Client: The target is a STAS domain-containing protein from Shewanella, possibly just one domain of it: MAQFRNDDGYCYLTGRLAHSDVITLWPSREQLISADTQCIDCSGLDYIDSAGVAMLAQLVVKHQCAQLTFKMLPLQTQKLIDLYDLQAFFPEEAQ

The starting minibinder is: MSLRERWIILYKDFKNAIKESGASESDDDGYQLAEMFKNVAKKSPDEKEFKKDKKEFIKKLKSN

Co-folded model of the target and the binder:
Amino acid sequence: MAQFRNDDGYCYLTGRLAHSDVITLWPSREQLISADTQCIDCSGLDYIDSAGVAMLAQLVVKHQCAQLTFKMLPLQTQKLIDLYDLQAFFPEEAQ
Amino acid sequence: MSLRERWIILYKDFKNAIKESGASESDDDGYQLAEMFKNVAKKSPDEKEFKKDKKEFIKKLKSN
Repeated sequence: MAQFRNDDGYCYLTGRLAHSDVITLWPSREQLISADTQCIDCSGLDYIDSAGVAMLAQLVVKHQCAQLTFKMLPLQTQKLIDLYDLQAFFPEEAQ
Repeated sequence: MSLRERWIILYKDFKNAIKESGASESDDDGYQLAEMFKNVAKKSPDEKEFKKDKKEFIKKLKSN
């Protein structure tokens, strides 16, 4: 199951975010990413499916303090985002 | 498979996960997002109009 670790404007997303993990995490979704977060680091994201991509899009839409950016999106995650043409929800961090 | 069809699959999978998590259909904002994906995909008459509708949908979400 995916873990969200918040540290000084970054949220480190690690593990697996698939359909079953979305089921488990959905009730606490508002506490996963801290309000001061500006970037989600995905270097430790091992697996994601369509439900996981949709959940991340929801978190982006609801994040009020700043527009979230993404860093180190795994190739498979990028391909899945491209497959759904959802790149607008997943802007990359500058640099 | 067309992008429209992929959005319908995404909508169904996302909605099912939210439902199985125990979220109330009347009060959960995840159902609102899922419904918006469905509406954009199902109301568009063809792939060209769907891509136009998708662009407008994303623009509205990012504007507030």

Consultant: Every structure and binding outcome here comes from a computational prediction, and none has been measured in an experiment.

Client: What does L3I do? Leu3, in the binder's first helix, rests against the target's Tyr84 and Asp85.

Consultant: The variant ranks about the same, so the starting design stays. Ile3 keeps the contact with Asp85 but loses Tyr84, while the binder's Lys62 picks up a hydrogen bond to the backbone of the target's Ala88. A differently branched side chain of the same size seems tolerable here.

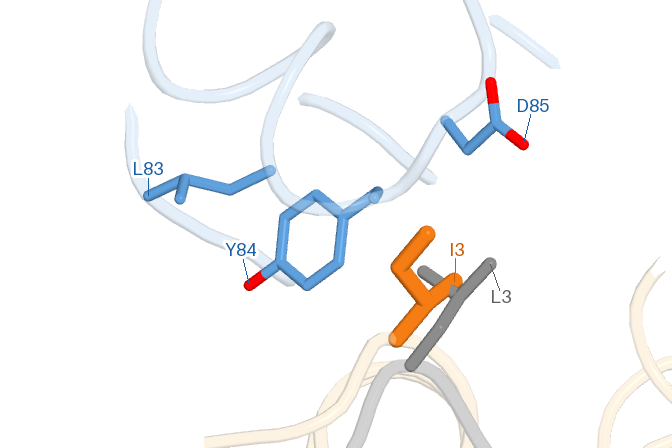
L3I beside the target's Leu83, Tyr84 and Asp85, with the old side chain in gray, the new one in orange and the target's residues in blue. These views use one predicted model apiece and draw its polar contacts as dashes; only those that persist from model to model count as bonds in the text.

Client: How about F14I, further along that helix? Phe14 lies against the target's Trp26, Ala54 and Met55.

Consultant: This one is predicted to bind far more tightly, and it becomes the best design so far. Ile14 touches only Ala54, but the binder's second helix engages more: the Gly30 backbone hydrogen-bonds to the target's Gln58, Leu33 reaches the target's Val61, and Phe37 meets the target's Phe89. The binder's Asp13 also no longer sits near the like-charged Asp49 of the target, though it gives up a hydrogen bond to the target's Ala51 backbone. The ring was probably too bulky, and a smaller hydrophobic side chain lets the helices settle.

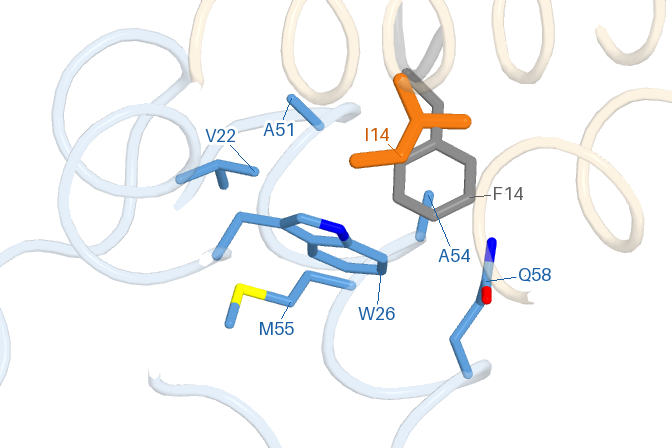
F14I with the target's Val22, Trp26, Ala51, Ala54, Met55 and Gln58.

Client: With Ile14 in place, what about L33M? The binder's Leu33 touches Gln58 and Val61 on the target.

Consultant: The swap is predicted to stabilize the complex, so it joins F14I in the best design so far. Met33 keeps both neighbors and extends to the target's Lys62. Methionine is longer and more flexible than leucine, which likely helps it lie along the nonpolar parts of these side chains.

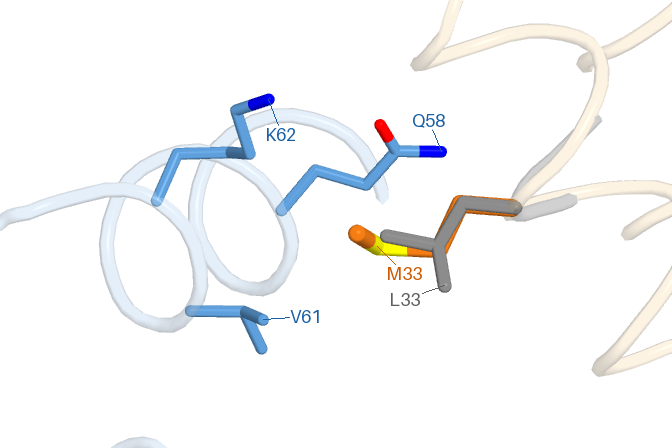
L33M with the target's Gln58, Val61 and Lys62.

Client: Ile18, in the binder's first helix, leans on the target's Trp26. What happens with I18L?

Consultant: Predicted binding is far worse, and Ile18 stays. Leu18 still touches Trp26, so the contacts do not explain the drop. The exact shape presented to the tryptophan ring may matter, since the two side chains have the same size but branch at different points.

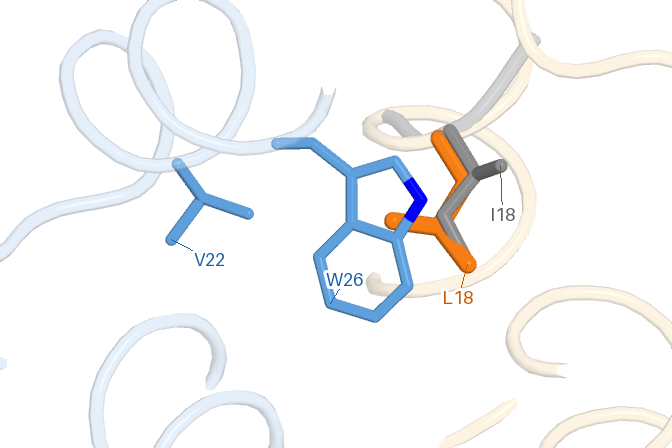
I18L with the target's Val22 and Trp26.

Client: And K54Q? Lys54, in the binder's third helix, lies against the target's Asp85 and forms a salt bridge with it.

Consultant: It ranks worse than the best design so far. Gln54 still touches Asp85 and adds a hydrogen bond to the backbone of the target's Tyr84, but a neutral amide cannot form the salt bridge. That charge pairing appears to be worth more than the new bond and the extra packing elsewhere, so lysine is kept.

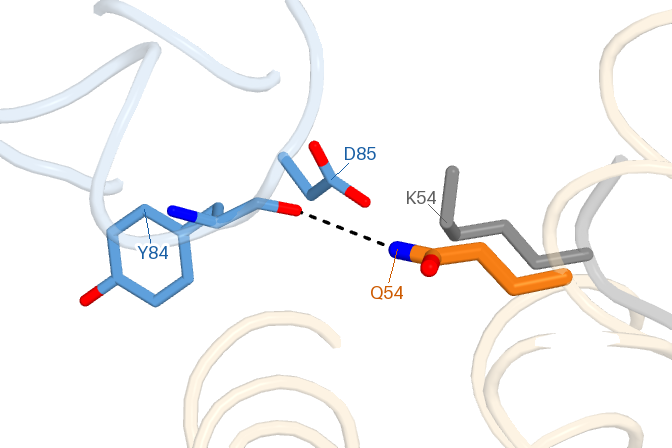
K54Q with the target's Tyr84 and Asp85.

Client: Suppose we take M33R. The binder's Met33 currently spans the target's Gln58, Val61 and Lys62.

Consultant: That variant is predicted to bind more weakly, so methionine remains. Arg33 keeps those neighbors and even hydrogen-bonds to Gln58, while the binder's Ile14 loses a contact it had been making with the target's Ala51. A charged group probably fits poorly beside a valine and a positive lysine, and the hydrogen bond does not seem to compensate.

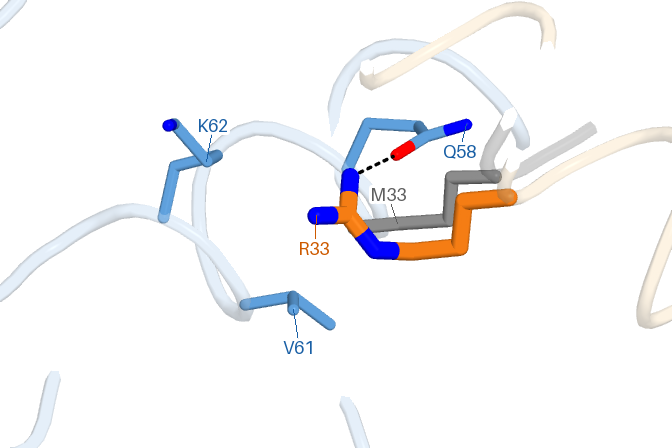
M33R with the target's Gln58, Val61 and Lys62.

Client: What about D28V, in the loop after the binder's first helix? Asp28 hydrogen-bonds to the target's Trp26 and makes a salt bridge with its Arg29.

Consultant: The design ranks far worse, and the swap is dropped. The prediction no longer places the binder with any confidence, so there are no reliable new contacts to describe. Valine can make neither polar interaction, which suggests that the aspartate anchors this end of the interface. It may also help shape the loop.

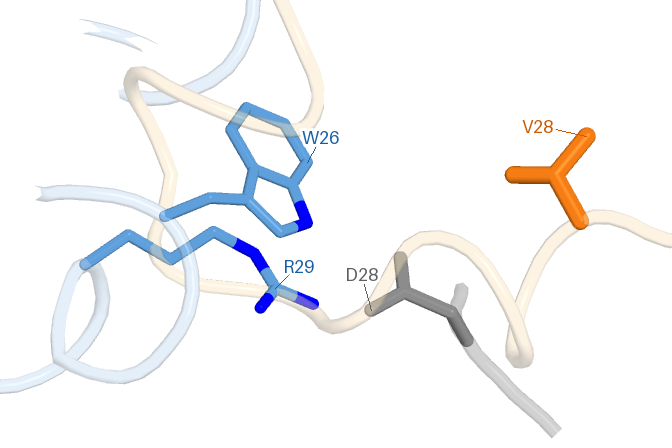
D28V with the target's Trp26 and Arg29, the variant laid onto the earlier design's pose.

Client: Where does R6E land? Arg6, in the binder's first helix, lies across the target's Leu83 and Tyr84 and hydrogen-bonds to the Leu83 backbone.

Consultant: It is predicted to destabilize the complex by a large margin, so Arg6 is retained. Glu6 touches only Tyr84. Glutamate is shorter and cannot donate a hydrogen bond to a backbone carbonyl, so losing the hold on Leu83 is a likely cause. This swap alone cannot separate that from the reversal of charge.

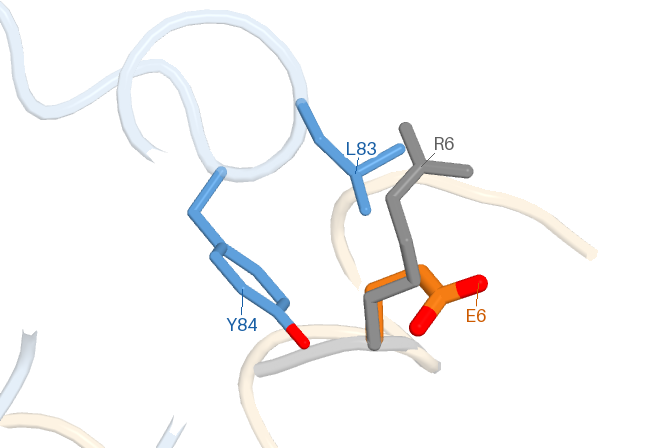
R6E with the target's Leu83 and Tyr84.

Client: One helical turn along, the binder's Leu10 sits against the target's Ser50, Ala54 and Tyr84. How does L10E fare?

Consultant: Far worse predicted binding, and it is not carried forward. Glu10 has the same neighbors, but the binder's Arg6 loses its hydrogen bond to the target's Leu83. The likely cost is tucking a carboxylate into a largely nonpolar spot with no positive target residue to pair with. Keeping the same contacts means little if the chemistry is mismatched.

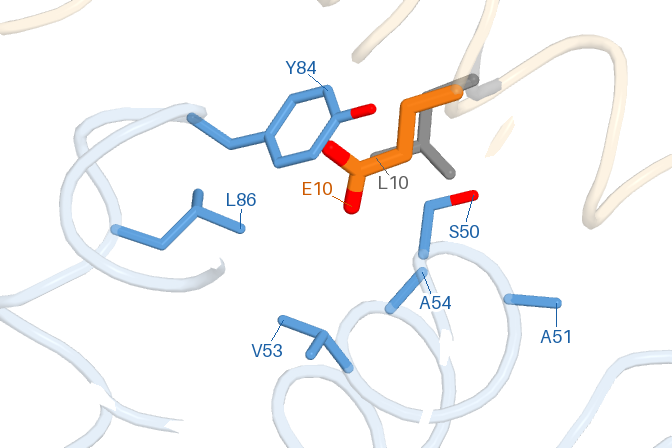
L10E with the target's Ser50, Ala51, Val53, Ala54, Tyr84 and Leu86.

Client: What of R6K? That again replaces the arginine that touches the target's Tyr84 and bonds to the backbone of its Leu83.

Consultant: The variant is predicted to bind far more weakly, so arginine stays. Lys6 still touches both residues, but the hydrogen bond is gone, and the binder's Ile14 comes away from the target's Ala51. Positive charge alone is evidently not enough. Glutamate and lysine both lose the same bond, which points to the reach and hydrogen-bonding geometry of arginine's guanidinium group.

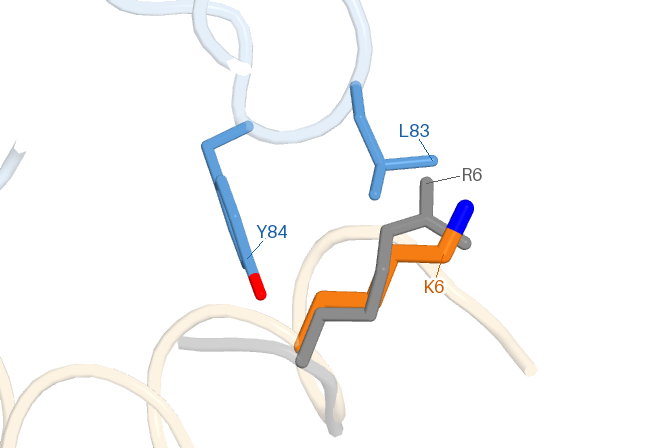
R6K with the target's Leu83 and Tyr84.

Client: How does M33F compare with the methionine that lies along the target's Gln58, Val61 and Lys62?

Consultant: It ranks worse and is set aside. Phe33 touches Ala57 and Gln58 on the target, leaving Val61 and Lys62. The hydrogen bonds from the binder's Gly30 to the target's Gln58 and from the binder's Arg6 to the target's Leu83 disappear too. A rigid ring probably disturbs how the binder sits. Taken with leucine and arginine, this suggests the position prefers a long, flexible, uncharged side chain.

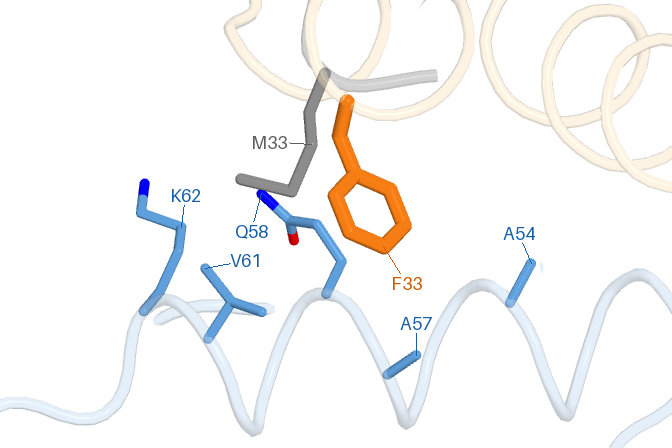
M33F with the target's Ala54, Ala57, Gln58, Val61 and Lys62.

Client: And L10V, replacing the binder's leucine that meets Ser50, Ala54 and Tyr84 on the target?

Consultant: The prediction is for weaker binding, so Leu10 is kept. Val10 holds on to Ser50 and Tyr84 but falls short of Ala54, and the binder's Ile14 trades the target's Ala51 for Met55. Valine is nonpolar, which may be why it costs less than glutamate, but it seems too short to fill the space.

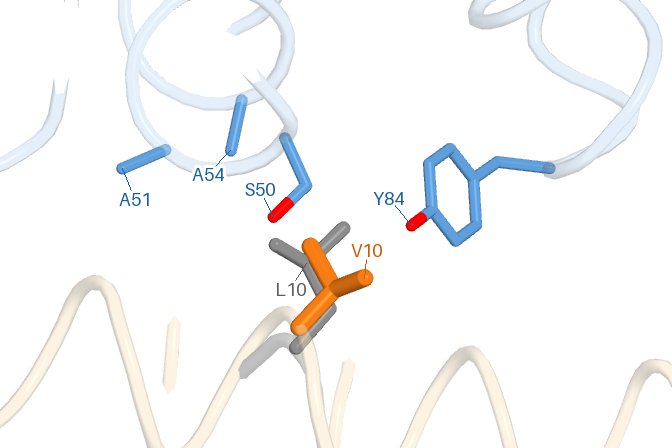
L10V with the target's Ser50, Ala51, Ala54 and Tyr84.

Client: In the binder's third helix, its own Lys62 now hydrogen-bonds to the backbone of the target's Ala88. What does K62L do?

Consultant: This variant is predicted to bind better, and it becomes the best design so far, carrying F14I+L33M+K62L. Leu62 gives up the hydrogen bond and nestles against the target's Ala88 and Phe89. Both are nonpolar, so covering them with leucine is plausibly worth more than a bond from a flexible lysine that water could also satisfy.

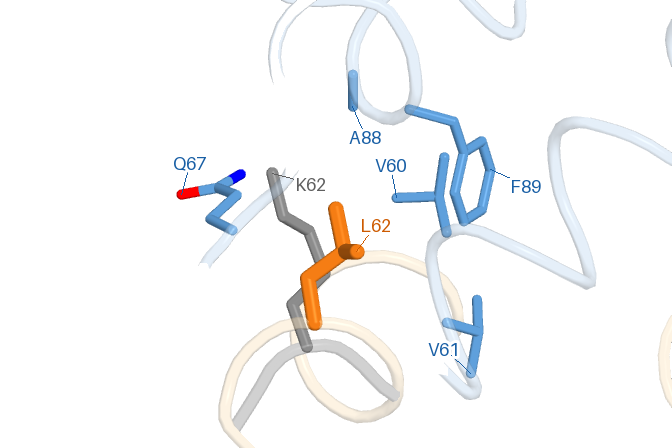
K62L with the target's Val60, Val61, Gln67, Ala88 and Phe89.

Client: What does I18L do in this new background, where the binder's Ile18 still rests on the target's Trp26?

Consultant: It ranks worse, though the drop is smaller than before, and isoleucine stays. Leu18 again touches Trp26, but this time the binder's Ser21 loses its contact with that ring. That loss did not appear earlier, so it cannot explain both results. A preference for isoleucine's shape remains the simplest inference.

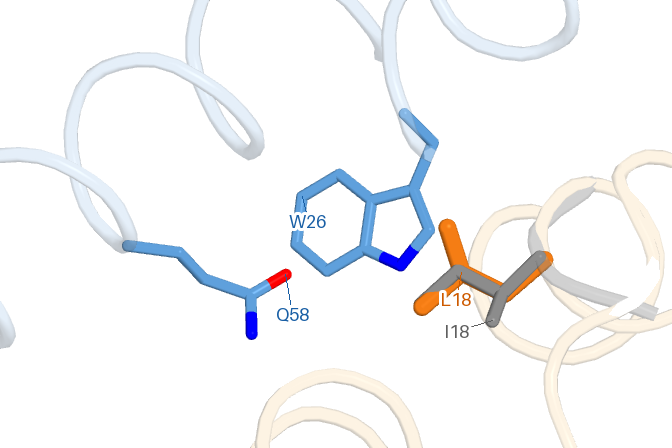
I18L with the target's Trp26 and Gln58.

Client: Phe37, in the binder's second helix, touches the target's Phe89. What is the effect of F37Y?

Consultant: The swap is predicted to destabilize the complex greatly, and it is discarded. The binder shifts on the target, and Tyr37 finds no consistent partner there. The binder's Ile14, Ser21 and Met33 lose the target's Ala51, Trp26 and Lys62, respectively. Tyrosine adds only a hydroxyl, so this nonpolar site probably lacks either the room or a hydrogen-bond partner for it.

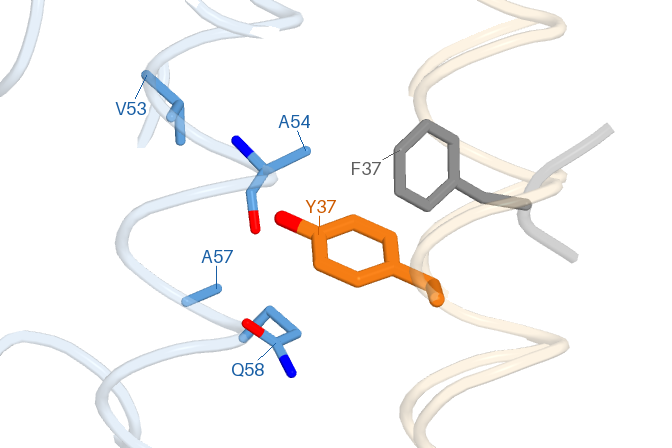
F37Y with the target's Val53, Ala54, Ala57 and Gln58, the old binder laid onto the new pose.

Client: What about L3V? The binder's Leu3 still lies against the target's Tyr84 and Asp85.

Consultant: Binding is predicted to be far worse, so leucine remains. Val3 only grazes the target's Leu83, Tyr84 and Asp85. Isoleucine branches at the same point as valine and was tolerated in the starting design, so the likelier problem is the missing carbon, which leaves the side chain too short to pack firmly.

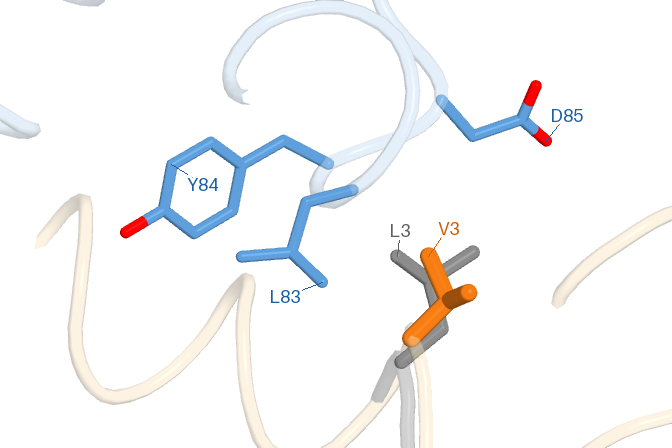
L3V with the target's Leu83, Tyr84 and Asp85.

Client: And K60F? Lys60, in the binder's third helix, makes no lasting contact with the target.

Consultant: The ranking is essentially unchanged, and the best design so far keeps its lysine. Phe60 does not engage the target either. An added hydrophobic ring presumably offers nothing when there is no target surface within reach.

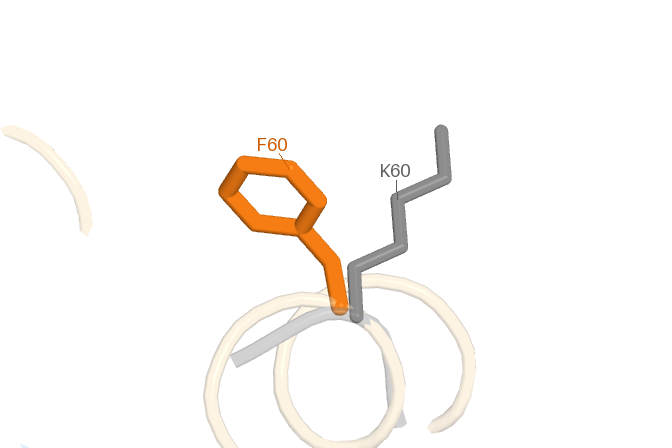
K60F, with no target residue close enough to be drawn.

Client: Which design comes out best overall?

Consultant: The one carrying F14I+L33M+K62L. It ranks far better than the starting design, and its interface is predicted with confidence. Its sequence is: MSLRERWIILYKDIKNAIKESGASESDDDGYQMAEMFKNVAKKSPDEKEFKKDKKEFIKKLLSN

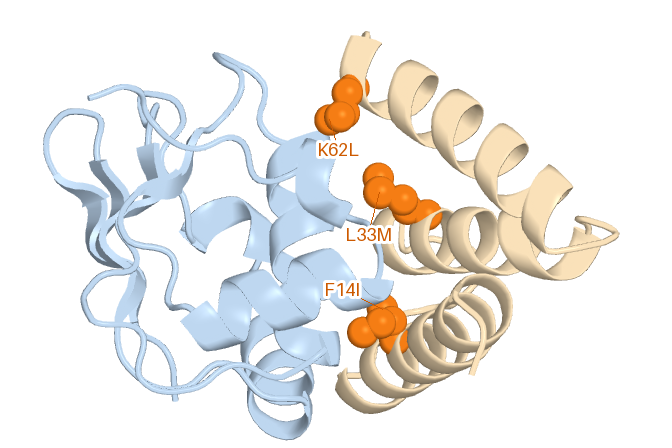
The whole final complex, with the target in pale blue, the binder in pale orange and the side chains that differ from the start as orange spheres.

Client: So what does this target want from a binder?

Consultant: The predictions favor closely fitted nonpolar side chains, held in place by a few specific polar links. Along the binder's first helix, that means a leucine-sized residue at position 3 beside the target's Tyr84 and Asp85, leucine at 10 against its Ala54 and Tyr84, isoleucine at 14 over its Ala51 and Ala54, and isoleucine at 18 on its Trp26. From the other helices, they favor the binder's flexible Met33 along the target's Gln58, Val61 and Lys62, and the binder's Phe37 and Leu62 around the target's Phe89.

The polar links to keep are the binder's Arg6 to the target's Leu83 backbone, the binder's Asp28 to the target's Trp26 and Arg29, and the binder's Lys54 to the target's Asp85.

On the binder, the predictions argue against phenylalanine at 14 or 33, charge at 10 or 33, shortening to valine at 3 or 10, and removing the charge at 28 or 54. Even conservative swaps such as R6K, I18L and F37Y are predicted to weaken binding, and a hydrophobic residue that cannot reach the target, as at 60, brings no predicted gain.